Q: What is the target, and where does the binder sit?

A: The target is Endonuclease III, a DNA repair enzyme. The site spans helices and loops, with several arginines around a phenylalanine and some polar side chains. Every complex described here is a model, so the binding outcomes drawn from them are predictions, not measurements.

Q: The target sequence is: MRLIDIYEQLLEILGHQNWWPADTPFEVVVGALLTQQTRWSNVEQAISNLKERGLLEPENLAVVDTDSLEELIRCTGFYRQKARRLKNLAAYYSRNKYTLSDKPVDELRLELLGLEGVGDETADSIILYAINKPKFVIDAYTCRILDCLGLDGNYRVLQQRFESELEHDVDLFKEYHALIVEYGKQYCSRHKCEYCVLIKNGKTII

The starting minibinder, of 80 residues, is: MTEKDRAMLANIADYAMDVPEQFALLLAARRKVDAAGGGASEEELDELDNGEFMFEQAVIVYHESILEFEEHLAESARRQ

Predicted complex (target, then binder):
């Protein structure tokens, strides 16, 4: 059973997701950090607050008053940490604004991981969705769904499996990751494993 | 105390502050739904659901930050 077969079934069930809704690549970067440990609707509110203040510009976000930033993103929770981390990320983005797309993926990834609060998932989300380079994103839903289908591993193991088995296509990686998350929200987060379409049809796809 | 120790303790303290803040928001959302007596709006029900999620996350993250620091201390002791 192949990973592309899972993709095709998820796409048939859920349709195209068209991730990531944003006006600029930097908005994607900000959203990727803000979505940590929170719901997307909260991120949308915070993004709206930042837009109203002209703060979705890296140069402006990097230097904004920290207490003011905390208030604007409070709805996402963990806003003390997120404010500090956003300013660091904005400063990094500002310094590298014109070179990010030209950096080798491994170099870019190492730089992103060096920023406080930027782990594997956030770094790879930025690379995939903001920089448009093929890097497969592994999240908690990916781990859970694959474990239920008999495939386990840590972040790197699962990412390498996807990247070795799939064509390195940015649109495929974006859509596949989005489909996994959406499926996980509808079935796995609601403890509906007995209603899982991937298992309920009497076979494991993997 | 190292700089890493101070940063980890500061994060724990910040996470600890998030817990009562999220609990207060959850209680406010619960009161709105209770006051509606079964007629709560979709927005009010969504606010309650979000409050429950955010409070759960605050508790989990706080607990994990403590476990991370305990593991860090144990690792530091083994290196000495």
């Amino acid at each position: 059973m192949r990973l592309i077969d899972i993709y095709e079934q998820l796409l048939e069930i859920l349709g195209h997701q068209n991730w990531w809704p944003a006006d600029t690549p930097f908005e994607v970067v900000v959203g990727a950090l803000l979505t940590q440990q929170t719901r997307w609707s909260n991120v949308e509110q915070a993004i709206s607050n930042l837009k109203e203040r002209g703060l979705l510009e890296p140069e402006n976000l990097a230097v904004v008053d920290t207490d003011s930033l905390e208030e604007l993103i409070r709805c996402t929770g963990f806003y003390r940490q997120k404010a500090r981390r956003l300013k660091n990320l904005a400063a990094y983005y500002s310094r590298n604004k014109y070179t990010l797309s030209d950096k080798p993926v491994d170099e870019l990834r190492l730089e992103l991981l060096g920023l406080e609060g930027v782990g594997d998932e956030t770094a790879d989300s930025i690379i995939l969705y903001a920089i448009n380079k093929p890097k497969f994103v592994i999240d908690a839903y990916t781990c859970r769904i694959l474990d239920c289908l008999g495939l386990d591993g840590n972040y790197r193991v699962l990412q390498q499996r996807f990247e070795s088995e799939l064509e390195h296509d940015v649109d495929l990686f974006k859509e596949y990751h989005a489909l996994i998350v959406e499926y996980g929200k509808q079935y796995c987060s609601r403890h509906k494993c007995e209603y899982c379409v991937l298992i309920k049809n009497g076979k494991t796809i993997i | 105390m190292t700089e890493k120790d101070r940063a980890m303790l500061a994060n724990i303290a910040d996470y600890a502050m998030d817990v009562p803040e999220q609990f207060a928001l959850l209680l406010a959302a619960r009161r709105k739904v209770d006051a509606a007596g079964g007629g709560a709006s979709e927005e009010e029900l969504d606010e309650l659901d979000n409050g429950e999620f955010m409070f759960e996350q605050a508790v989990i993250v706080y607990h994990e930050s403590i476990l991370e620091f305990e593991e860090h201390l144990a690792e530091s002791a083994r290196r000495q």

What happens with p.Asn11Asp and p.Glu75Arg?

A: In the binder's first helix, Asn11 hydrogen-bonds to target Arg84, while Glu75, in its second, has no lasting target contact. The predicted effect is positive, so this candidate becomes the incumbent, the design on which further mutations are made. Asp11 forms a salt bridge with Arg84 and a hydrogen bond with target Gln81. These plausibly outweigh repulsion from target Glu116, though Arg75 could contribute without touching the target.

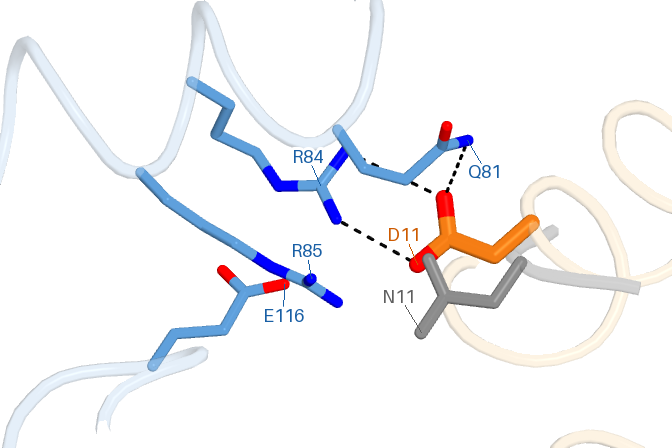
Binder p.Asn11Asp is shown with the old side chain gray, the new one orange, and target Gln81, Arg84, Arg85 and Glu116 blue. In every panel, a dashed line is a polar contact in that particular model; only those that persist from model to model count as bonds in the text.

Q: What about p.Asp11Leu, p.Ala16Arg and p.Phe53Tyr?

A: Binder Asp11 holds target Gln81 and Arg84, Ala16 has no steady partner, and Phe53, in the second helix, rests against target Thr38 and Arg39. The combination is predicted to be damaging. Tyr53 keeps those neighbors and Arg16 finds none, but Leu11 gives up the salt bridge and hydrogen bond, which may be the main cost.

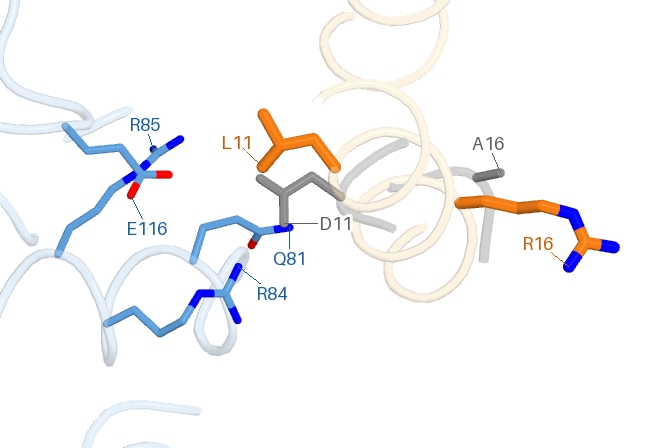
Binder p.Asp11Leu and p.Ala16Arg appear with target Gln81, Arg84, Arg85 and Glu116.

Q: And p.Asp14Pro with p.Glu21Gln?

A: Along the binder's first helix, Asp14 hydrogen-bonds to target Gln81 and Glu21 grazes target Arg74. The predicted effect is strongly negative. No reliable binding arrangement emerges, so new contacts cannot be read. Proline may disrupt the helix, and both mutations remove negative charge facing a basic surface.

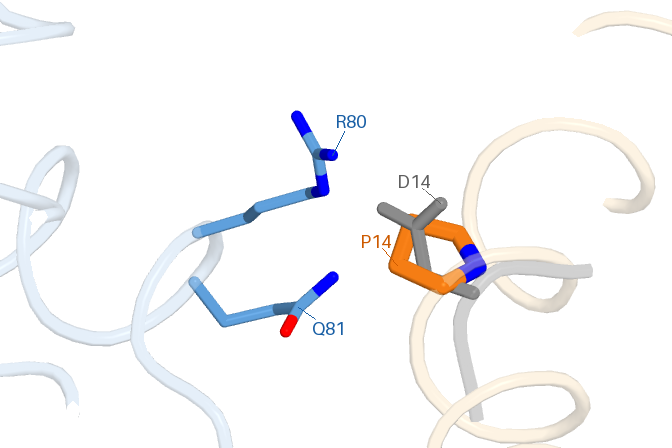
Binder p.Asp14Pro is overlaid on the earlier design's pose beside target Arg80 and Gln81.

Q: How does p.Phe53Trp fare?

A: Binder Phe53 lies against target Thr38 and Arg39, and this replacement is predicted to be damaging. Tryptophan also reaches target Gln37, but binder Asp11 and Asp14 lose their hydrogen bonds to target Gln81. The larger ring may shift the binder at the first helix's expense.

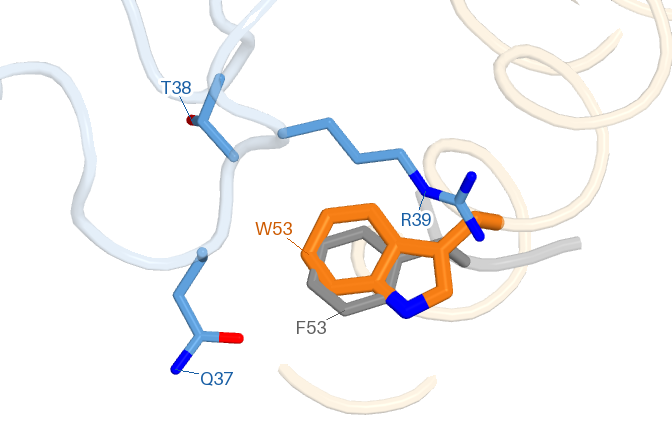
Binder p.Phe53Trp is drawn with target Gln37, Thr38 and Arg39.

Q: What does p.Asn50Tyr do?

A: Asn50, in the binder's second helix, hydrogen-bonds to target Asn42. The mutation is predicted to be severely damaging. Tyrosine touches target Arg39 and Asn42 and hydrogen-bonds to Thr38 and the Cys75 backbone, yet the first helix again loses its bonds to Gln81. Accommodating the ring probably displaces more useful interactions.

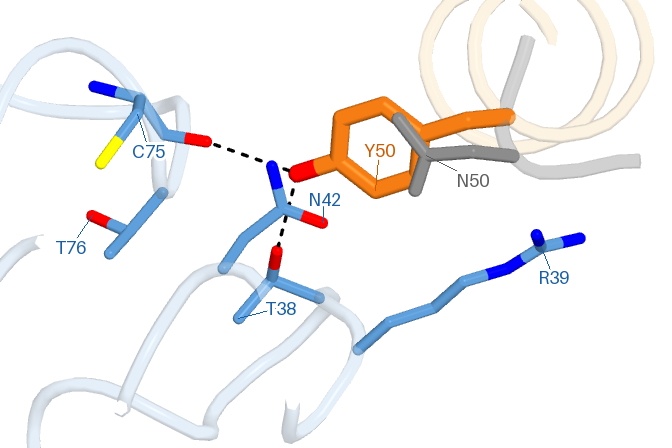
Binder p.Asn50Tyr appears with target Thr38, Arg39, Asn42, Cys75 and Thr76.

Q: What about p.Asp14Leu and p.Asp18Leu?

A: Binder Asp14 bonds to target Gln81, while Asp18, a helical turn along, only brushes target Phe78. Here the predicted effect is strongly negative, and the binder cannot be placed with confidence. Trading two acids for hydrophobic side chains likely suits the area around target Arg80 poorly.

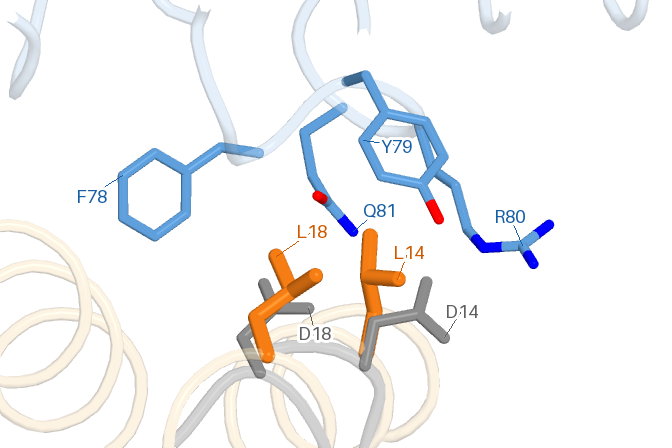
Binder p.Asp14Leu and p.Asp18Leu are overlaid on the earlier design's pose with target Phe78, Tyr79, Arg80 and Gln81.

Q: And p.Ala16Arg alone?

A: Ala16, in the binder's first helix, makes no stable target contact. The mutation is predicted to be advantageous and joins the incumbent. Arg16 has no steady partner either, so contacts do not explain the gain. It does suggest that the earlier triple suffered from its other mutations.

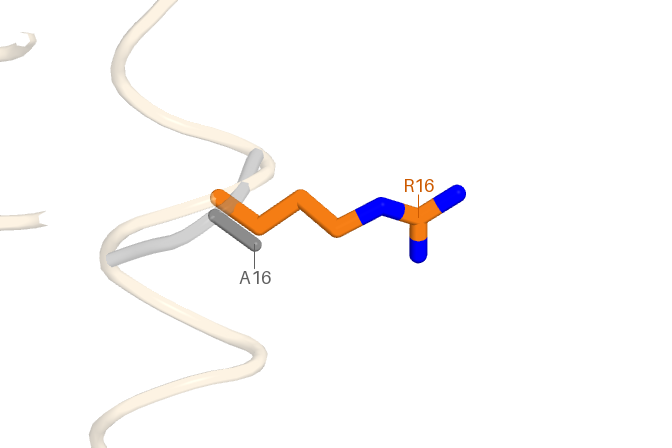
Binder p.Ala16Arg is shown with no target residue near enough to draw.

Q: What comes of p.Asp11Leu, p.Asn50Ser and p.Ala58Leu?

A: Binder Asp11 engages target Gln81 and Arg84, Asn50 bonds to target Asn42, and Ala58, in the second helix, skims target Phe78. Together the mutations are predicted to be very damaging. Leu11 meets Gln81, Ser50 meets target Arg39 and Leu58 settles against Phe78. That packing apparently cannot replace the polar links lost at positions 11 and 50.

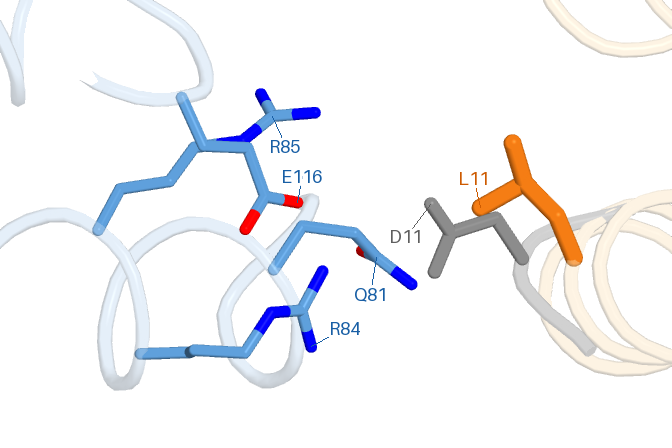
Binder p.Asp11Leu is drawn with target Gln81, Arg84, Arg85 and Glu116.

Q: How about p.Asp11Glu with p.Phe53Tyr?

A: Binder Asp11 links to target Gln81 and Arg84, and Phe53 covers target Thr38 and Arg39. The predicted effect is strongly negative. Tyr53 retains its contacts, but Glu11 leaves both partners for a salt bridge with target Arg85. Reach seems to matter as well as charge, although the tyrosine may share the blame.

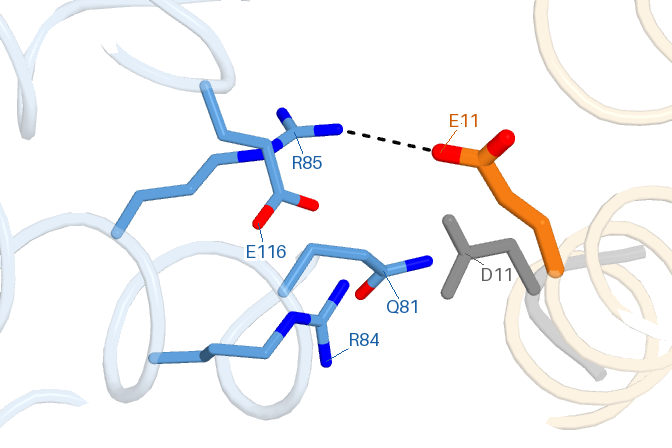
Binder p.Asp11Glu appears with target Gln81, Arg84, Arg85 and Glu116.

Q: What happens with p.Glu21Arg?

A: In the incumbent, Glu21 forms a salt bridge with target Arg74. Reversing its charge is predicted to be highly damaging. Arg21 sits near Arg74, so repulsion likely replaces attraction, and a new bridge from binder Asp14 to target Arg80 does not compensate.

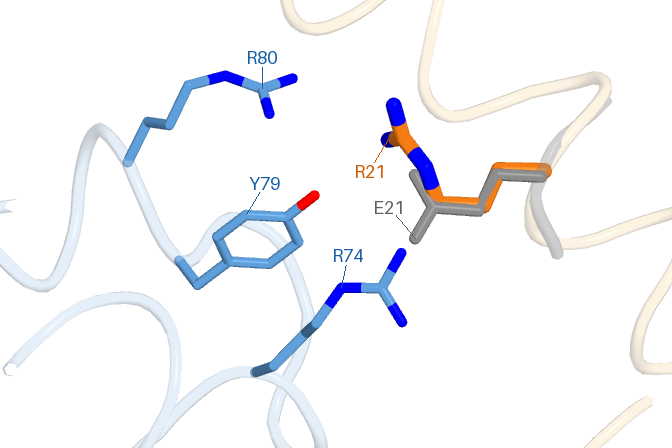
Binder p.Glu21Arg is shown with target Arg74, Tyr79 and Arg80.

Q: And p.Asn50Leu with p.Phe53Asp?

A: Binder Asn50 bonds to target Asn42, and Phe53 leans on target Thr38 and Arg39. This pair has a strongly negative predicted effect, leaving no dependable model of the complex. Removing a hydrogen-bonding amide and a broad nonpolar face together may unseat the second helix.

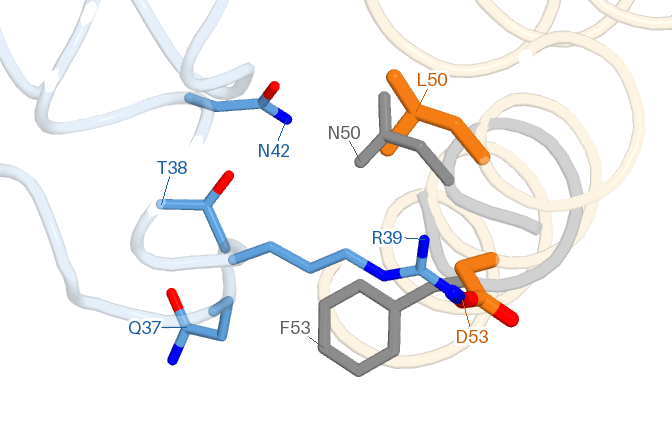
Binder p.Phe53Asp and p.Asn50Leu appear with target Gln37, Thr38, Arg39 and Asn42.

Q: What about p.Asp14Ser, p.Ala24Gln and p.Glu42Lys?

A: Binder Asp14 touches target Arg80 and bonds to Gln81. The binder's Ala24 and Glu42, in its first and second helices, lack steady contacts. The candidate is predicted to be advantageous, and all three mutations carry forward. Ser14 keeps the Gln81 bond, so a small hydroxyl seems sufficient. Gln24 and Lys42 gain no partners, leaving the source of the benefit unclear.

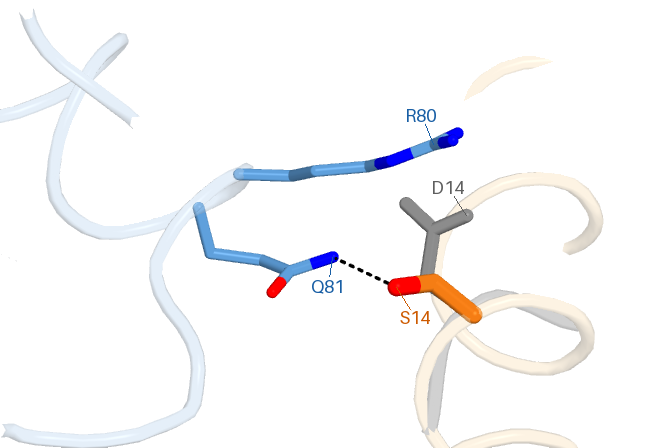
Binder p.Asp14Ser is drawn with target Arg80 and Gln81.

Q: How does p.Ala13Glu fare?

A: Ala13, in the binder's first helix, has no regular target contact. Glutamate is predicted to be tolerated, with about the same result, so the incumbent stays. Glu13 makes no contact either, which probably explains why the extra charge does little.

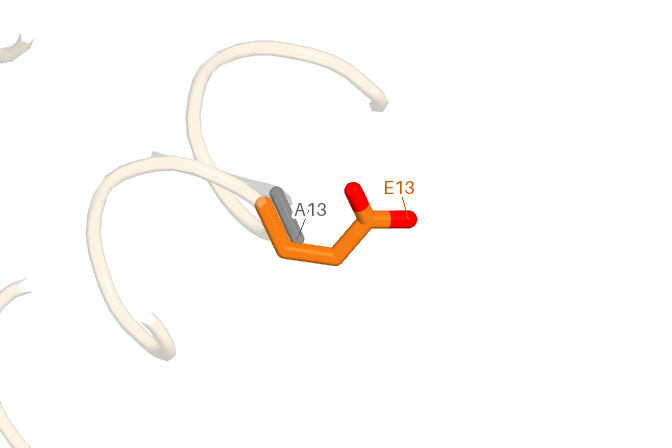
Binder p.Ala13Glu appears with no target residue close enough to draw.

Q: What does p.Phe53Leu do?

A: Binder Phe53 spans target Thr38 and Arg39. The predicted effect is roughly neutral, and the incumbent keeps phenylalanine. Leucine retains only Arg39, but that arginine gains a salt bridge with binder Asp46 and a hydrogen bond with binder Asn50, perhaps offsetting the lost packing.

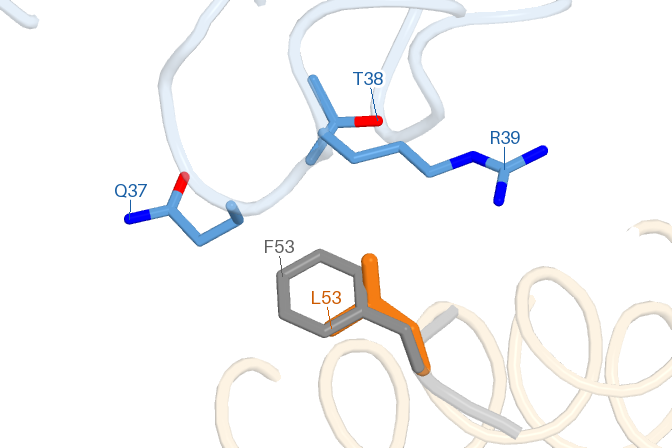
Binder p.Phe53Leu is shown with target Gln37, Thr38 and Arg39.

Q: And p.Asn50Phe?

A: Binder Asn50 supplies the hydrogen bond to target Asn42. Replacing it has a negative predicted effect. Phe50 lies against target Thr38 and Arg39 but cannot make that bond, while binder Asp49 loses its bridge to Arg39, and Phe53 and Met54 lose packing. The ring seems to crowd out its own neighbors.

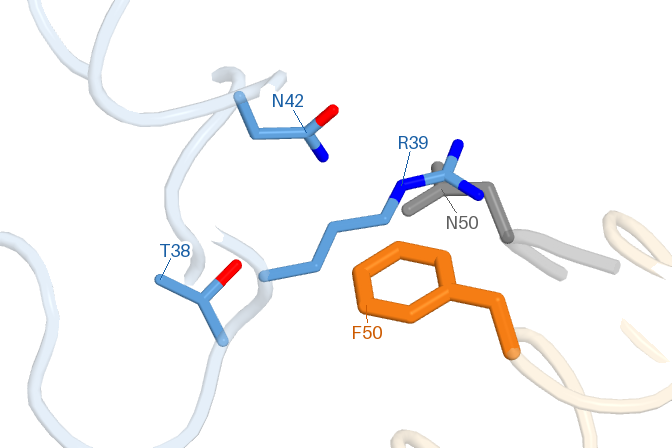
Binder p.Asn50Phe is drawn with target Thr38, Arg39 and Asn42.

Q: What comes of p.Tyr15Ile and p.Val61Glu?

A: Both binder residues touch target Phe78, one from each helix. Tyr15 also meets target Gln81, and Val61 target Gln37. The pair is predicted to be severely damaging. Ile15 keeps both neighbors, Glu61 keeps only Phe78, and binder Asp11 and Ser14 lose their Gln81 bonds. A charge against the target's ring, the loss of tyrosine's shape, or both could be responsible.

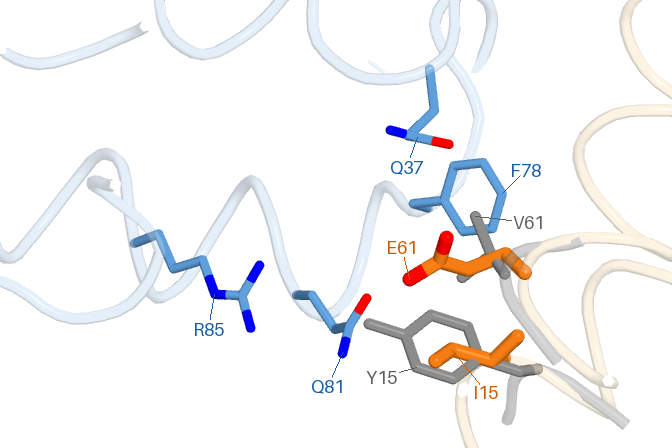
Binder p.Tyr15Ile and p.Val61Glu appear with target Gln37, Phe78, Gln81 and Arg85.

Q: What about p.Ser14Asp, p.Ala40Val and p.Val61Gly?

A: Binder Ser14 bonds to target Gln81, Ala40 sits in a binder loop without steady contact, and Val61 meets target Gln37 and Phe78. The predicted effect is negative. Asp14 touches target Arg80 and Gln81 and bridges to Arg84, but neither it nor Asp11 hydrogen-bonds to Gln81. Val40 finds no partner, and Gly61 scarcely reaches the target. Lost bonds and lost packing may both contribute.

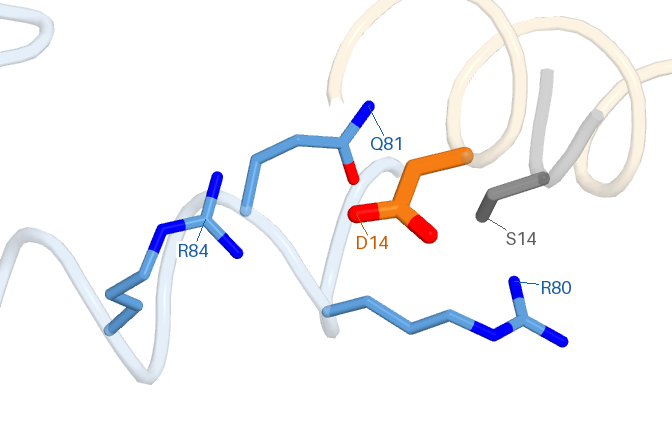
Binder p.Ser14Asp is shown with target Arg80, Gln81 and Arg84.

Q: Which candidate is best overall?

A: It is the incumbent carrying p.Asn11Asp, p.Asp14Ser, p.Ala16Arg, p.Ala24Gln, p.Glu42Lys and p.Glu75Arg. Their combined predicted effect relative to the start is strongly positive, and the interface is modeled with confidence.

Its sequence is: MTEKDRAMLADIASYRMDVPEQFQLLLAARRKVDAAGGGASKEELDELDNGEFMFEQAVIVYHESILEFEEHLARSARRQ

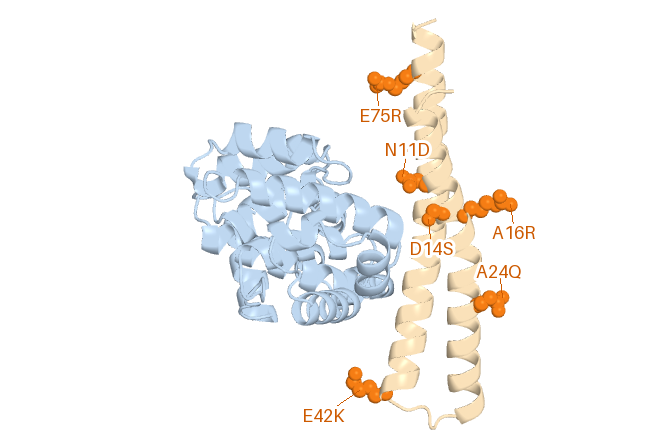
The whole final complex shows the target in pale blue and the binder in pale orange, with side chains that differ from the start as orange spheres.

Q: What does this target want from a binder?

A: On the binder's first helix, the predictions favor well-placed acids: the short Asp11 for target Arg84 and Gln81, and Glu21 for target Arg74. They also favor a small polar residue at position 14 bonding to Gln81, with Tyr15 retained against target Phe78 and Gln81.

On the second helix, they favor Asn50 for target Asn42, phenylalanine or leucine at position 53 against target Arg39, and the nonpolar Val61 beside Phe78. Binder Asp49, Met54 and Gln57 complete the modeled interface, though no candidate varies them.

The predictions argue against positive charge at binder position 21, aromatic rings at 50 and tryptophan at 53. Less certainly, since the mutations come in groups, they disfavor leucine or glutamate at 11, proline or leucine at 14, and glutamate or glycine at 61. Extra contacts from a bulkier side chain tend not to help predicted binding when they cost existing hydrogen bonds, especially those to target Gln81.